# Side-chain edits in an antibody Fv directed at a Gracilibacillus collagen-like protein

The site studied on this collagen-like protein from Gracilibacillus posed a problem of mixed chemistry. Acidic and basic side chains lay close together, beside strands and loops bearing nonpolar and neutral polar groups. An antibody Fv covering it had to accommodate both charges and water-shy surface. All structures and outcomes described here were model predictions, untested by experiment.

Target sequence: MKKSQPYLSLPTISTPTMKHMKLPKNVEILTFVTTSDGEKREYDAEDHHLSESIELFDVEEVSYMLLFVNGMLQPSTHYTVAQGKLVFLTDDVPEKNVPIILQMVKVR

Starting Fv: VH: QVQLQQSGSELVRPGASVKLSCKASGYSFRNSFMHWVKQRPGQGLEWIGTIITNNGHAYYDEKFKNKATLTVDTSSSTAFMQLSSLTSEDSAVYFCTREGSTPRSYIAFAYWGQGTLVTVSA VL: QAVVTQESALTTSPGETVTLTCRSSTGAVTNRNYANWVQEKPDHFFTGLIGDTSKRLPGVPARFSGSLIGHKAALTITGAQTEDESVYFCALKYKDVWVFGGGTKLTVL

Modelled complex:
């Protein structure tokens, strides 16, 4: 096995192109909270556990979404939001009584 | 205004497959729920399944899981239903229907296509 | 599987109030069944009337109303008109699946 030789010069680092960034003016956050029944795939505004229903944003309106099932962040390919409904796309649905938390964020 | 234009009548043999189309116009096709409904002559309506038009994910009534396959083509704003292994029990009029456009109007069967007659003849 | 039951036929007269019902084999119909009402006119001409139990589709005449009555979903036509002669279907949602009733043929004489 060859012994590593010390380098006499630093590696070359290329400077990345800097892009002009805008400071966001507003952040809107919707937090949807519910509990799985172990069977449902579709969740709508009336499934929200707090005292009033909540209308979900359309997925095309948000900057990003986070879905937590039993505290575990879900891949974006496992769910979608369409026409005010959260829909699980996986073969299985969350187990009965586990908490479901969806956060939808608009950054403007 | 919402319009759903379905493909024309089909006369098919038992054991064959048929693919029905439903072209949408007058609204944004993506991010909607589209349902397919079967009506046999002199009988009521049966819900076949639902497709989410943004990603093509579909789910079905249990009795149609091995009969119907729902797909979408977002570039043409068209939903499709393929019926396989046709029998005389599949002879019916088939409808596409779309949910209401706003979250506050949970009208699942708001807008209907004109229906496509499928006749399975031995 | 759930069975959704409607009256097979009802007869009314112009100007009368008529109520069509939609019963679930699984128990009382609630708002979580999202009752829908659909009208079929001749030659398979379907239009939605009511969804989410009581929400009218825009353009549907105000004489059509939806409600829950006696553990059933109900479609009430206040002041029936001759053009209301049709077949009316209800649909109930059970979690992620829909089940249609058999339809009620309404005759207006």
């Amino acid at each position: 096995m060859k012994k590593s030789q010390p380098y006499l010069s630093l590696p070359t680092i290329s400077t990345p192109t800097m892009k002009h960034m805008k400071l966001p003016k507003n952040v809107e956050i919707l937090t949807f909270v519910t509990t799985s029944d172990g069977e449902k795939r579709e969740y709508d505004a009336e499934d929200h556990h707090l005292s009033e229903s909540i209308e979900l944003f359309d997925v095309e309106e948000v900057s990003y979404m986070l879905l937590f099932v039993n505290g575990m962040l879900q891949p974006s390919t496992h769910y979608t939001v369409a026409q005010g409904k959260l829909v699980f796309l996986t073969d299985d649905v969350p187990e009965k009584n586990v908490p479901i938390i969806l956060q939808m964020v608009k950054v403007r | 205004q919402v319009q759903l234009q379905q493909s024309g009548s089909e006369l098919v043999r038992p054991g064959a497959s048929v693919k029905l189309s439903c072209k949408a116009s007058g609204y944004s096709f993506r991010n909607s729920f589209m349902h397919w409904v079967k009506q046999r002559p002199g009988q009521g309506l049966e819900w076949i399944g639902t497709i989410i038009t943004n990603n093509g994910h579909a789910y079905y009534d249990e009795k149609f899981k091995n009969k119907a396959t729902l797909t979408v083509d977002t570039s043409s704003s068209t939903a499709f239903m393929q019926l396989s292994s046709l029998t005389s029990e599949d002879s019916a009029v088939y409808f596409c229907t779309r949910e209401g456009s706003t979250p506050r109007s949970y009208i699942a069967f708001a807008y209907w296509g004109q229906g496509t007659l499928v006749t399975v003849s031995a | 599987q759930a069975v959704v039951t409607q009256e097979s036929a009802l007869t009314t007269s112009p100007g009368e109030t008529v109520t069509l019902t939609c019963r679930s084999s699984t128990g009382a119909v609630t708002n979580r069944n999202y009752a829908n009402w659909v009208q079929e006119k001749p030659d398979h001409f379907f239009t939605g009337l009511i969804g989410d139990t009581s929400k009218r589709l825009p353009g549907v005449p105000a004489r059509f109303s939806g409600s829950l009555i006696g553990h059933k979903a109900a479609l009430t036509i206040t002041g029936a008109q001759t053009e209301d002669e049709s077949v009316y279907f209800c649909a109930l949602k059970y979690k992620d699946v829909w089940v249609f009733g058999g339809g009620t043929k309404l005759t207006v004489l």

Numbering ran sequentially along each chain. Antibody residues are marked VH or VL, and unmarked residues belong to the target. Each mutant was compared with the parent sequence, the best design up to that point.

## 1. VH I52E

Predicted affinity for the target fell sharply after VH I52E, in CDR-H2, and the parent sequence was retained. The isoleucine had rested against V87, whereas the mutant could not be placed on the target with confidence. A carboxylate was probably costly to strip of water beside this nonpolar side chain.

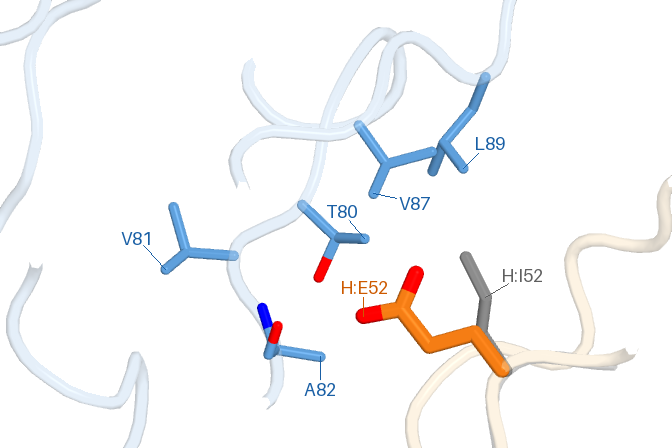
VH I52E laid onto the parent pose near T80, V87 and L89, with the old side chain gray, the new one orange and target residues blue. Throughout, dashed lines are the polar contacts of just the one model drawn; the text counts only contacts that most of the models share.

## 2. VH N55A

Against the parent sequence, VH N55A likely won on binding, and it was carried forward. The CDR-H2 asparagine had only grazed T80 and L89, while alanine nestled against both. VH I52 also reached T80, and VH N54 gained a hydrogen bond to the V81 backbone. Replacing the amide with a methyl group may have let the loop sit closer.

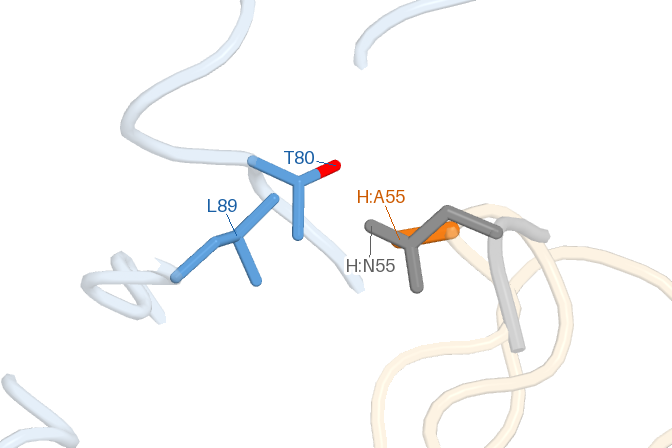
VH N55A beside T80 and L89.

## 3. VH H57S

The modeled complex suggested that VH H57S left binding essentially unchanged, so the parent sequence stood. Histidine at this CDR-H2 position had leaned on L89, which the shorter serine scarcely reached. The imidazole contact apparently contributed little.

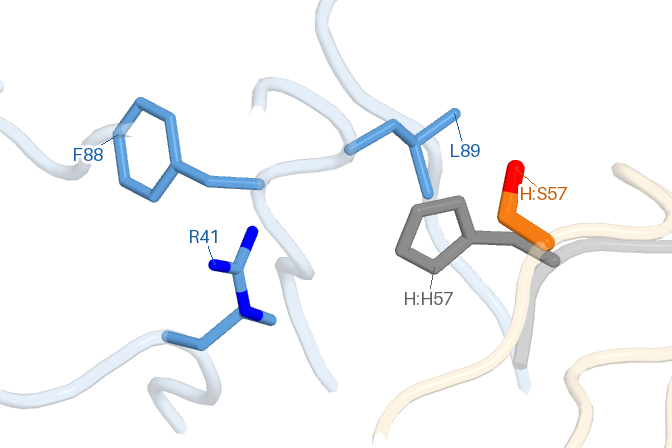
VH H57S with R41, F88 and L89.

## 4. VH N31A

Mutant VH N31A showed no appreciable change in computed affinity and was not adopted. In the parent sequence, this CDR-H1 asparagine had brushed D58, V59, E60, A82 and Q83. Alanine brushed only the last two, and the hydrogen bond from VH N54 to V81 disappeared. Neither loss seemed to matter much.

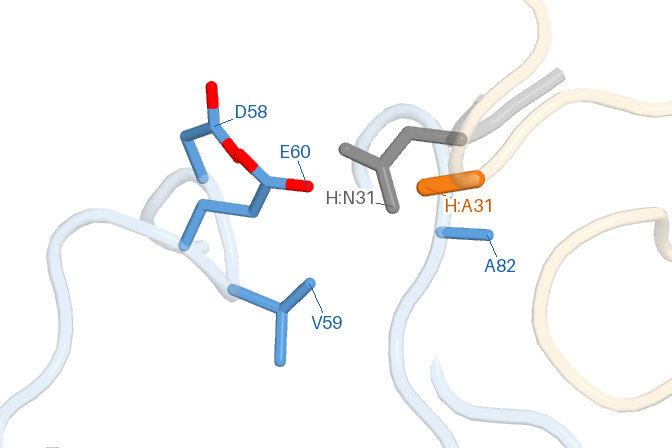
VH N31A near D58, V59, E60 and A82.

## 5. VH H57F

Predicted affinity increased with VH H57F, and this mutant became the parent sequence. Phenylalanine kept the histidine's contact with L89 and added one with R41, although VH G100 lost its backbone hydrogen bond to Q83. A larger, nonpolar ring plausibly suited both neighbors, since an aromatic face can lie against leucine and arginine alike.

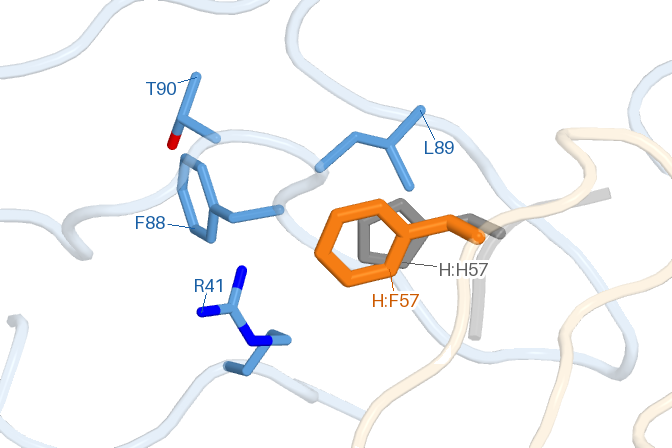
VH H57F with R41, F88, L89 and T90.

## 6. VH F57I

VH F57I likely lost on binding by a wide margin, and phenylalanine stayed. Isoleucine still met L89 but no longer reached R41. Hydrophobicity alone therefore seemed insufficient, and a β-branched side chain may have fitted poorly where a flat ring had lain.

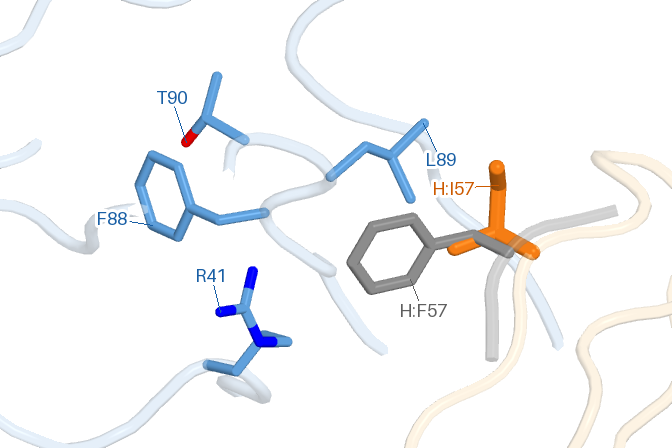
VH F57I with R41, F88, L89 and T90.

## 7. VH Y59F

Modeling suggested that VH Y59F loosened binding, and the edit was discarded. The CDR-H2 tyrosine had lain against R41 and E42 and hydrogen-bonded to the latter. Phenylalanine retained only its packing with E42, and the salt bridge between VH R104 and E55 also vanished. The hydroxyl probably anchored the ring to the carboxylate.

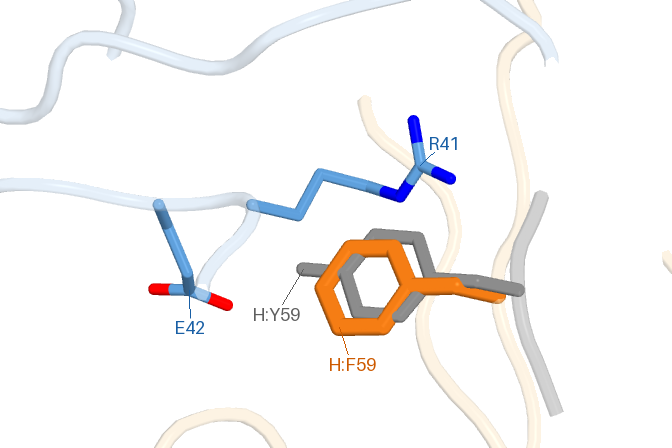
VH Y59F beside R41 and E42.

## 8. VH N54Y

Mutant VH N54Y incurred a loss in computed affinity and was set aside. The CDR-H2 asparagine had formed a hydrogen bond with T80, whereas tyrosine made no stable contact with the target. The short amide apparently placed a polar group where the much longer phenol could not.

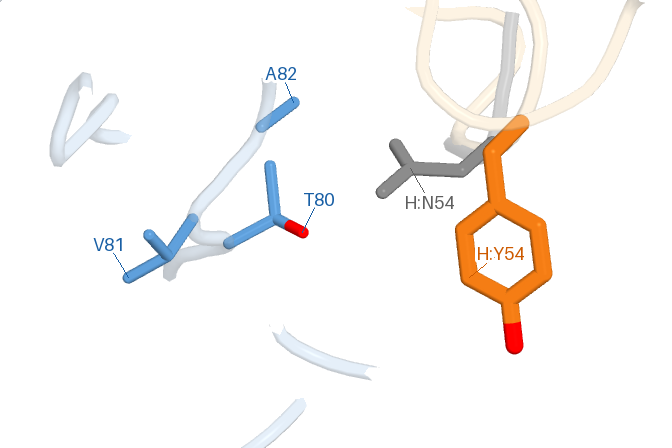
VH N54Y near T80, V81 and A82.

## 9. VH Y106R

Predicted affinity was maintained after VH Y106R, in CDR-H3, and the parent sequence remained. Arginine replaced the tyrosine's packing against D44 with a salt bridge, and VH G100 regained its backbone hydrogen bond to Q83. The ion pair may only have repaid the cost of desolvating its charges.

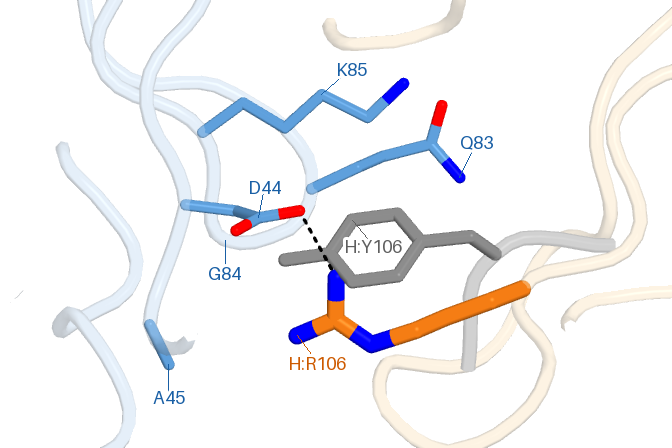
VH Y106R with D44, Q83, G84 and K85.

## 10. VH R98Y

VH R98Y likely tied with the parent sequence on binding and was not kept. Neither arginine nor tyrosine, at the base of CDR-H3, held a lasting contact with the target. VH Y106 came to rest against Q83 and G84, without evident benefit.

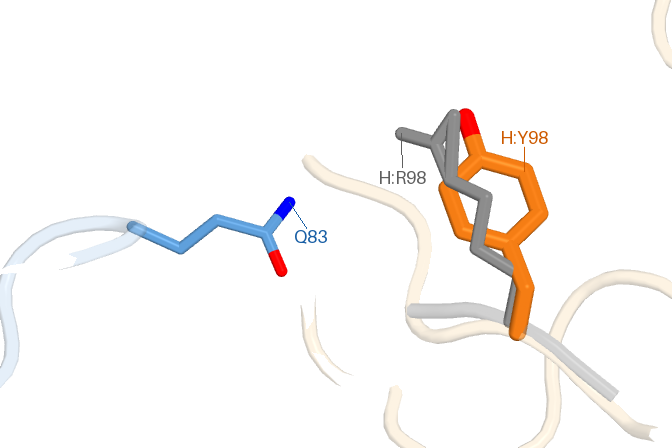
VH R98Y with Q83.

## 11. VL D96E

The modeled complex indicated weaker binding for VL D96E, so aspartate was retained. This CDR-L3 residue had lain along K40 and R41 and hydrogen-bonded to the backbone of R41 and E42, despite the nearby negative charge of E42. Glutamate preserved those bonds but exchanged contact with K40 for contact with E42, while VL Y34 lost its packing against D44. The extra methylene may have upset a close fit.

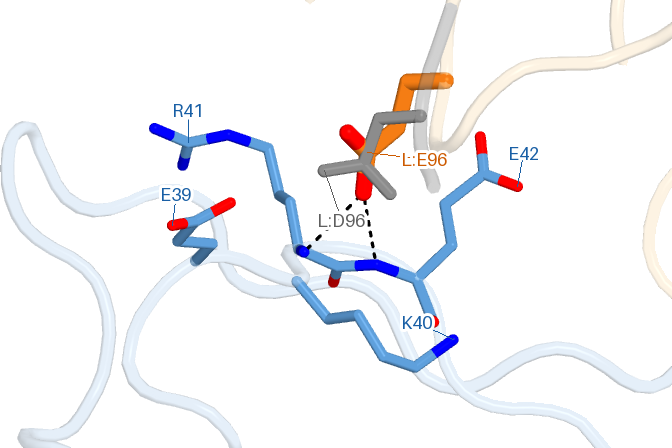
VL D96E beside E39, K40, R41 and E42.

## 12. VH F57N

Mutant VH F57N had lower computed affinity and was rejected. Asparagine touched L89 but gave up the ring's contact with R41, and a new contact between VH S32 and Q83 did not compensate. This again pointed to the value of spanning both residues, although the contacts did not explain why isoleucine had suffered more.

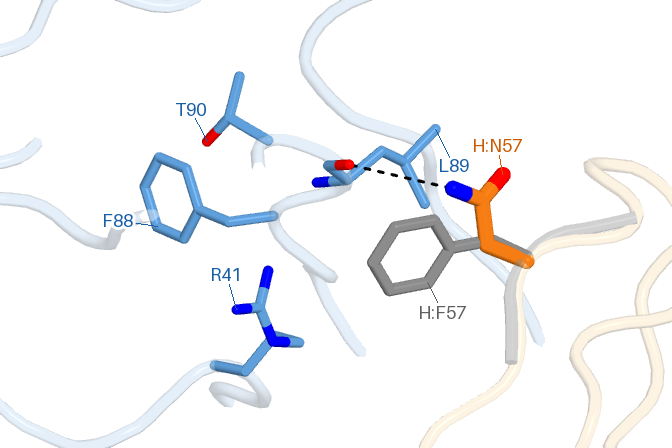
VH F57N with R41, F88, L89 and T90.

## 13. VH I52T

Predicted affinity held roughly steady with VH I52T, leaving the parent sequence in place. Threonine only skimmed V87, which isoleucine had contacted firmly, and the backbone hydrogen bond from VH G100 to Q83 returned. A smaller, neutral, β-branched residue thus appeared tolerable where glutamate had not been.

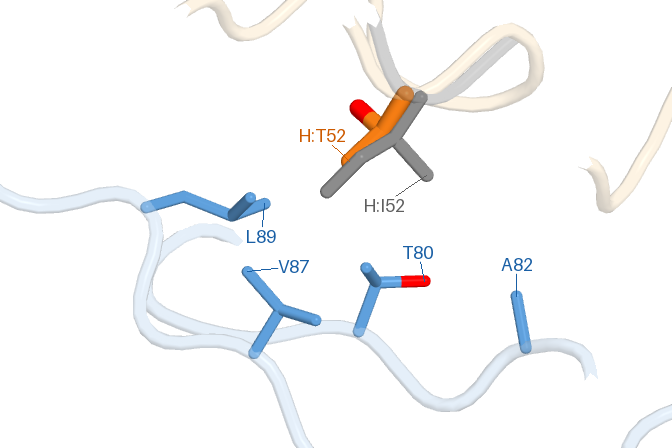
VH I52T with T80, A82, V87 and L89.

## 14. VH G100L

VH G100L likely drew level with the parent sequence on binding and went no further. The CDR-H3 glycine had been in slight contact with Q83, and leucine found no consistent partner. VH P103 met E55 and VH Y106 hydrogen-bonded to K85, while VL Y34 ceased to pack with D44. These shifts may have offset one another.

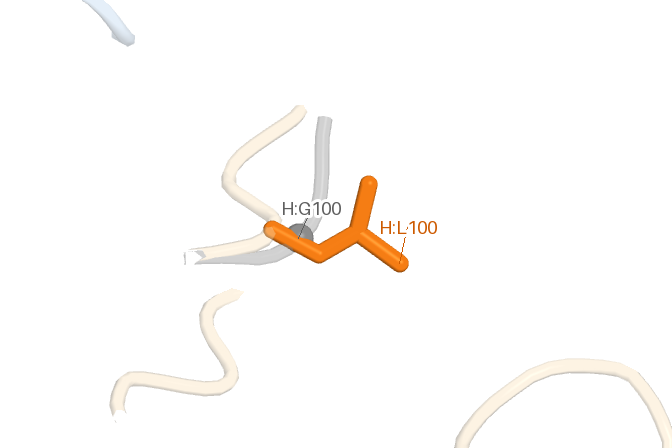
VH G100L, with no target residue close enough to be drawn.

## 15. VH I52V

Modeling suggested that VH I52V tightened binding, and the edit entered the parent sequence. Isoleucine had contacted V87, whereas valine lay against T80, as did VH N54 and VH A55. VH G100 recovered its backbone hydrogen bond to Q83, though VL Y34 lost its packing with D44. One fewer carbon perhaps let CDR-H2 close around T80, with a nonpolar surface that the similarly sized threonine could not fully supply.

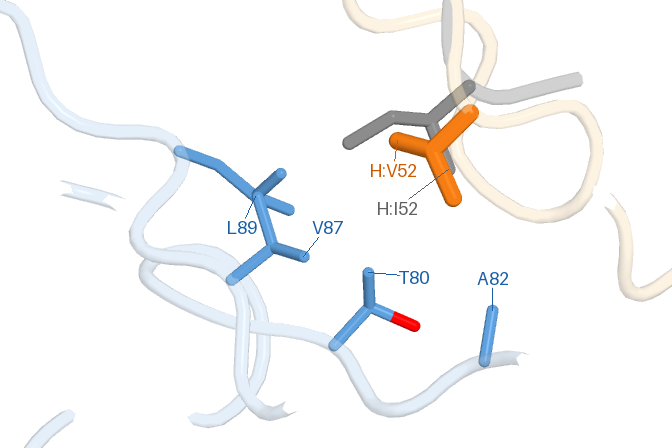
VH I52V with T80, A82, V87 and L89.

## 16. VL Y34P

Mutant VL Y34P showed a large loss in computed affinity and was dropped. The CDR-L1 tyrosine had hydrogen-bonded to D44, while proline made no persistent contact. VH V52 lost its packing with T80, VH Y59 its packing with E42, and VH G100 its bond to Q83. VH N31 and VH S32 engaged Q83 instead, and VH E99 approached the like-charged E42. Proline may therefore have distorted the loop and shifted the pose, besides removing a hydrogen bond.

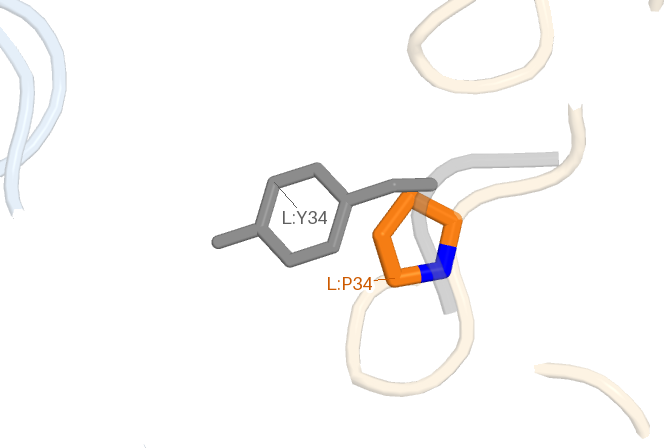
VL Y34P, with the parent laid onto the new pose and no target residue close enough to be drawn.

## 17. VH Y106H

Predicted affinity was about the same after VH Y106H, and tyrosine was retained. In this parent sequence the tyrosine had leaned on K85, whereas histidine lay against D44 and hydrogen-bonded to it. As with arginine, a polar link to D44 brought no apparent advantage.

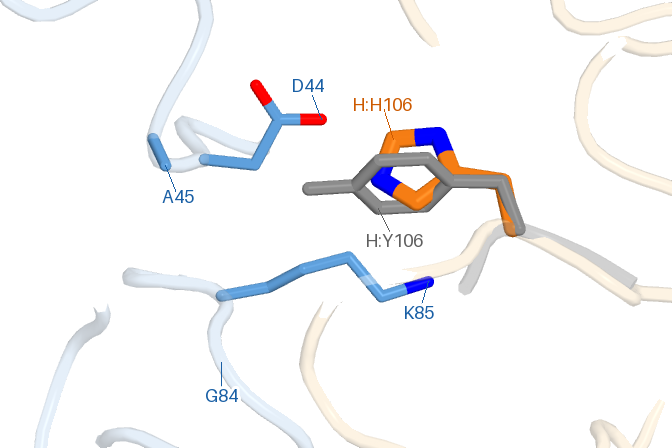
VH Y106H with D44, A45, G84 and K85.

## The resulting design

The best design combined VH N55A, VH H57F and VH I52V, all in CDR-H2. It was predicted to bind far better than the starting Fv, with a confidently modeled interface.

Final Fv: VH: QVQLQQSGSELVRPGASVKLSCKASGYSFRNSFMHWVKQRPGQGLEWIGTIVTNAGFAYYDEKFKNKATLTVDTSSSTAFMQLSSLTSEDSAVYFCTREGSTPRSYIAFAYWGQGTLVTVSA VL: QAVVTQESALTTSPGETVTLTCRSSTGAVTNRNYANWVQEKPDHFFTGLIGDTSKRLPGVPARFSGSLIGHKAALTITGAQTEDESVYFCALKYKDVWVFGGGTKLTVL

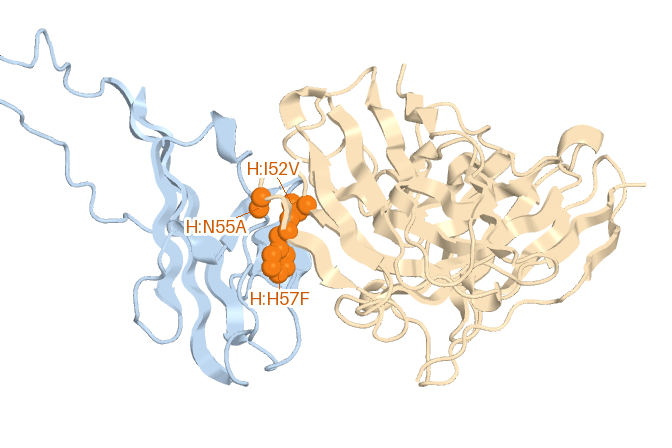
The final complex, with the target pale blue, the Fv pale orange and the side chains that differ from the start as orange spheres.

## What the target wanted from a binder

The predictions favored compact nonpolar side chains near T80 and L89, namely valine at VH 52 and alanine at VH 55, together with phenylalanine at VH 57 spanning L89 and R41. They also favored well-placed polar groups: asparagine at VH 54 for T80, tyrosines at VH 59 and VL 34 for E42 and D44, and aspartate at VL 96 for the backbone of R41 and E42.

Other contacts were present in both the starting and final models but were never edited, so their worth remained untested. VH F33 covered A82, Q83, K85 and V87, and salt bridges joined VH R30 to E60, VH E99 to K85, VL R32 to D47, VL K93 to E42 and VL K95 to D37.

The predictions argued most strongly against glutamate at VH 52, isoleucine at VH 57 and proline at VL 34. They also disfavored tyrosine at VH 54, asparagine at VH 57, removing the hydroxyl at VH 59 and lengthening the acid at VL 96. The edits tried at VH 31, 98, 100 and 106 made little difference, even when they added a salt bridge or hydrogen bond.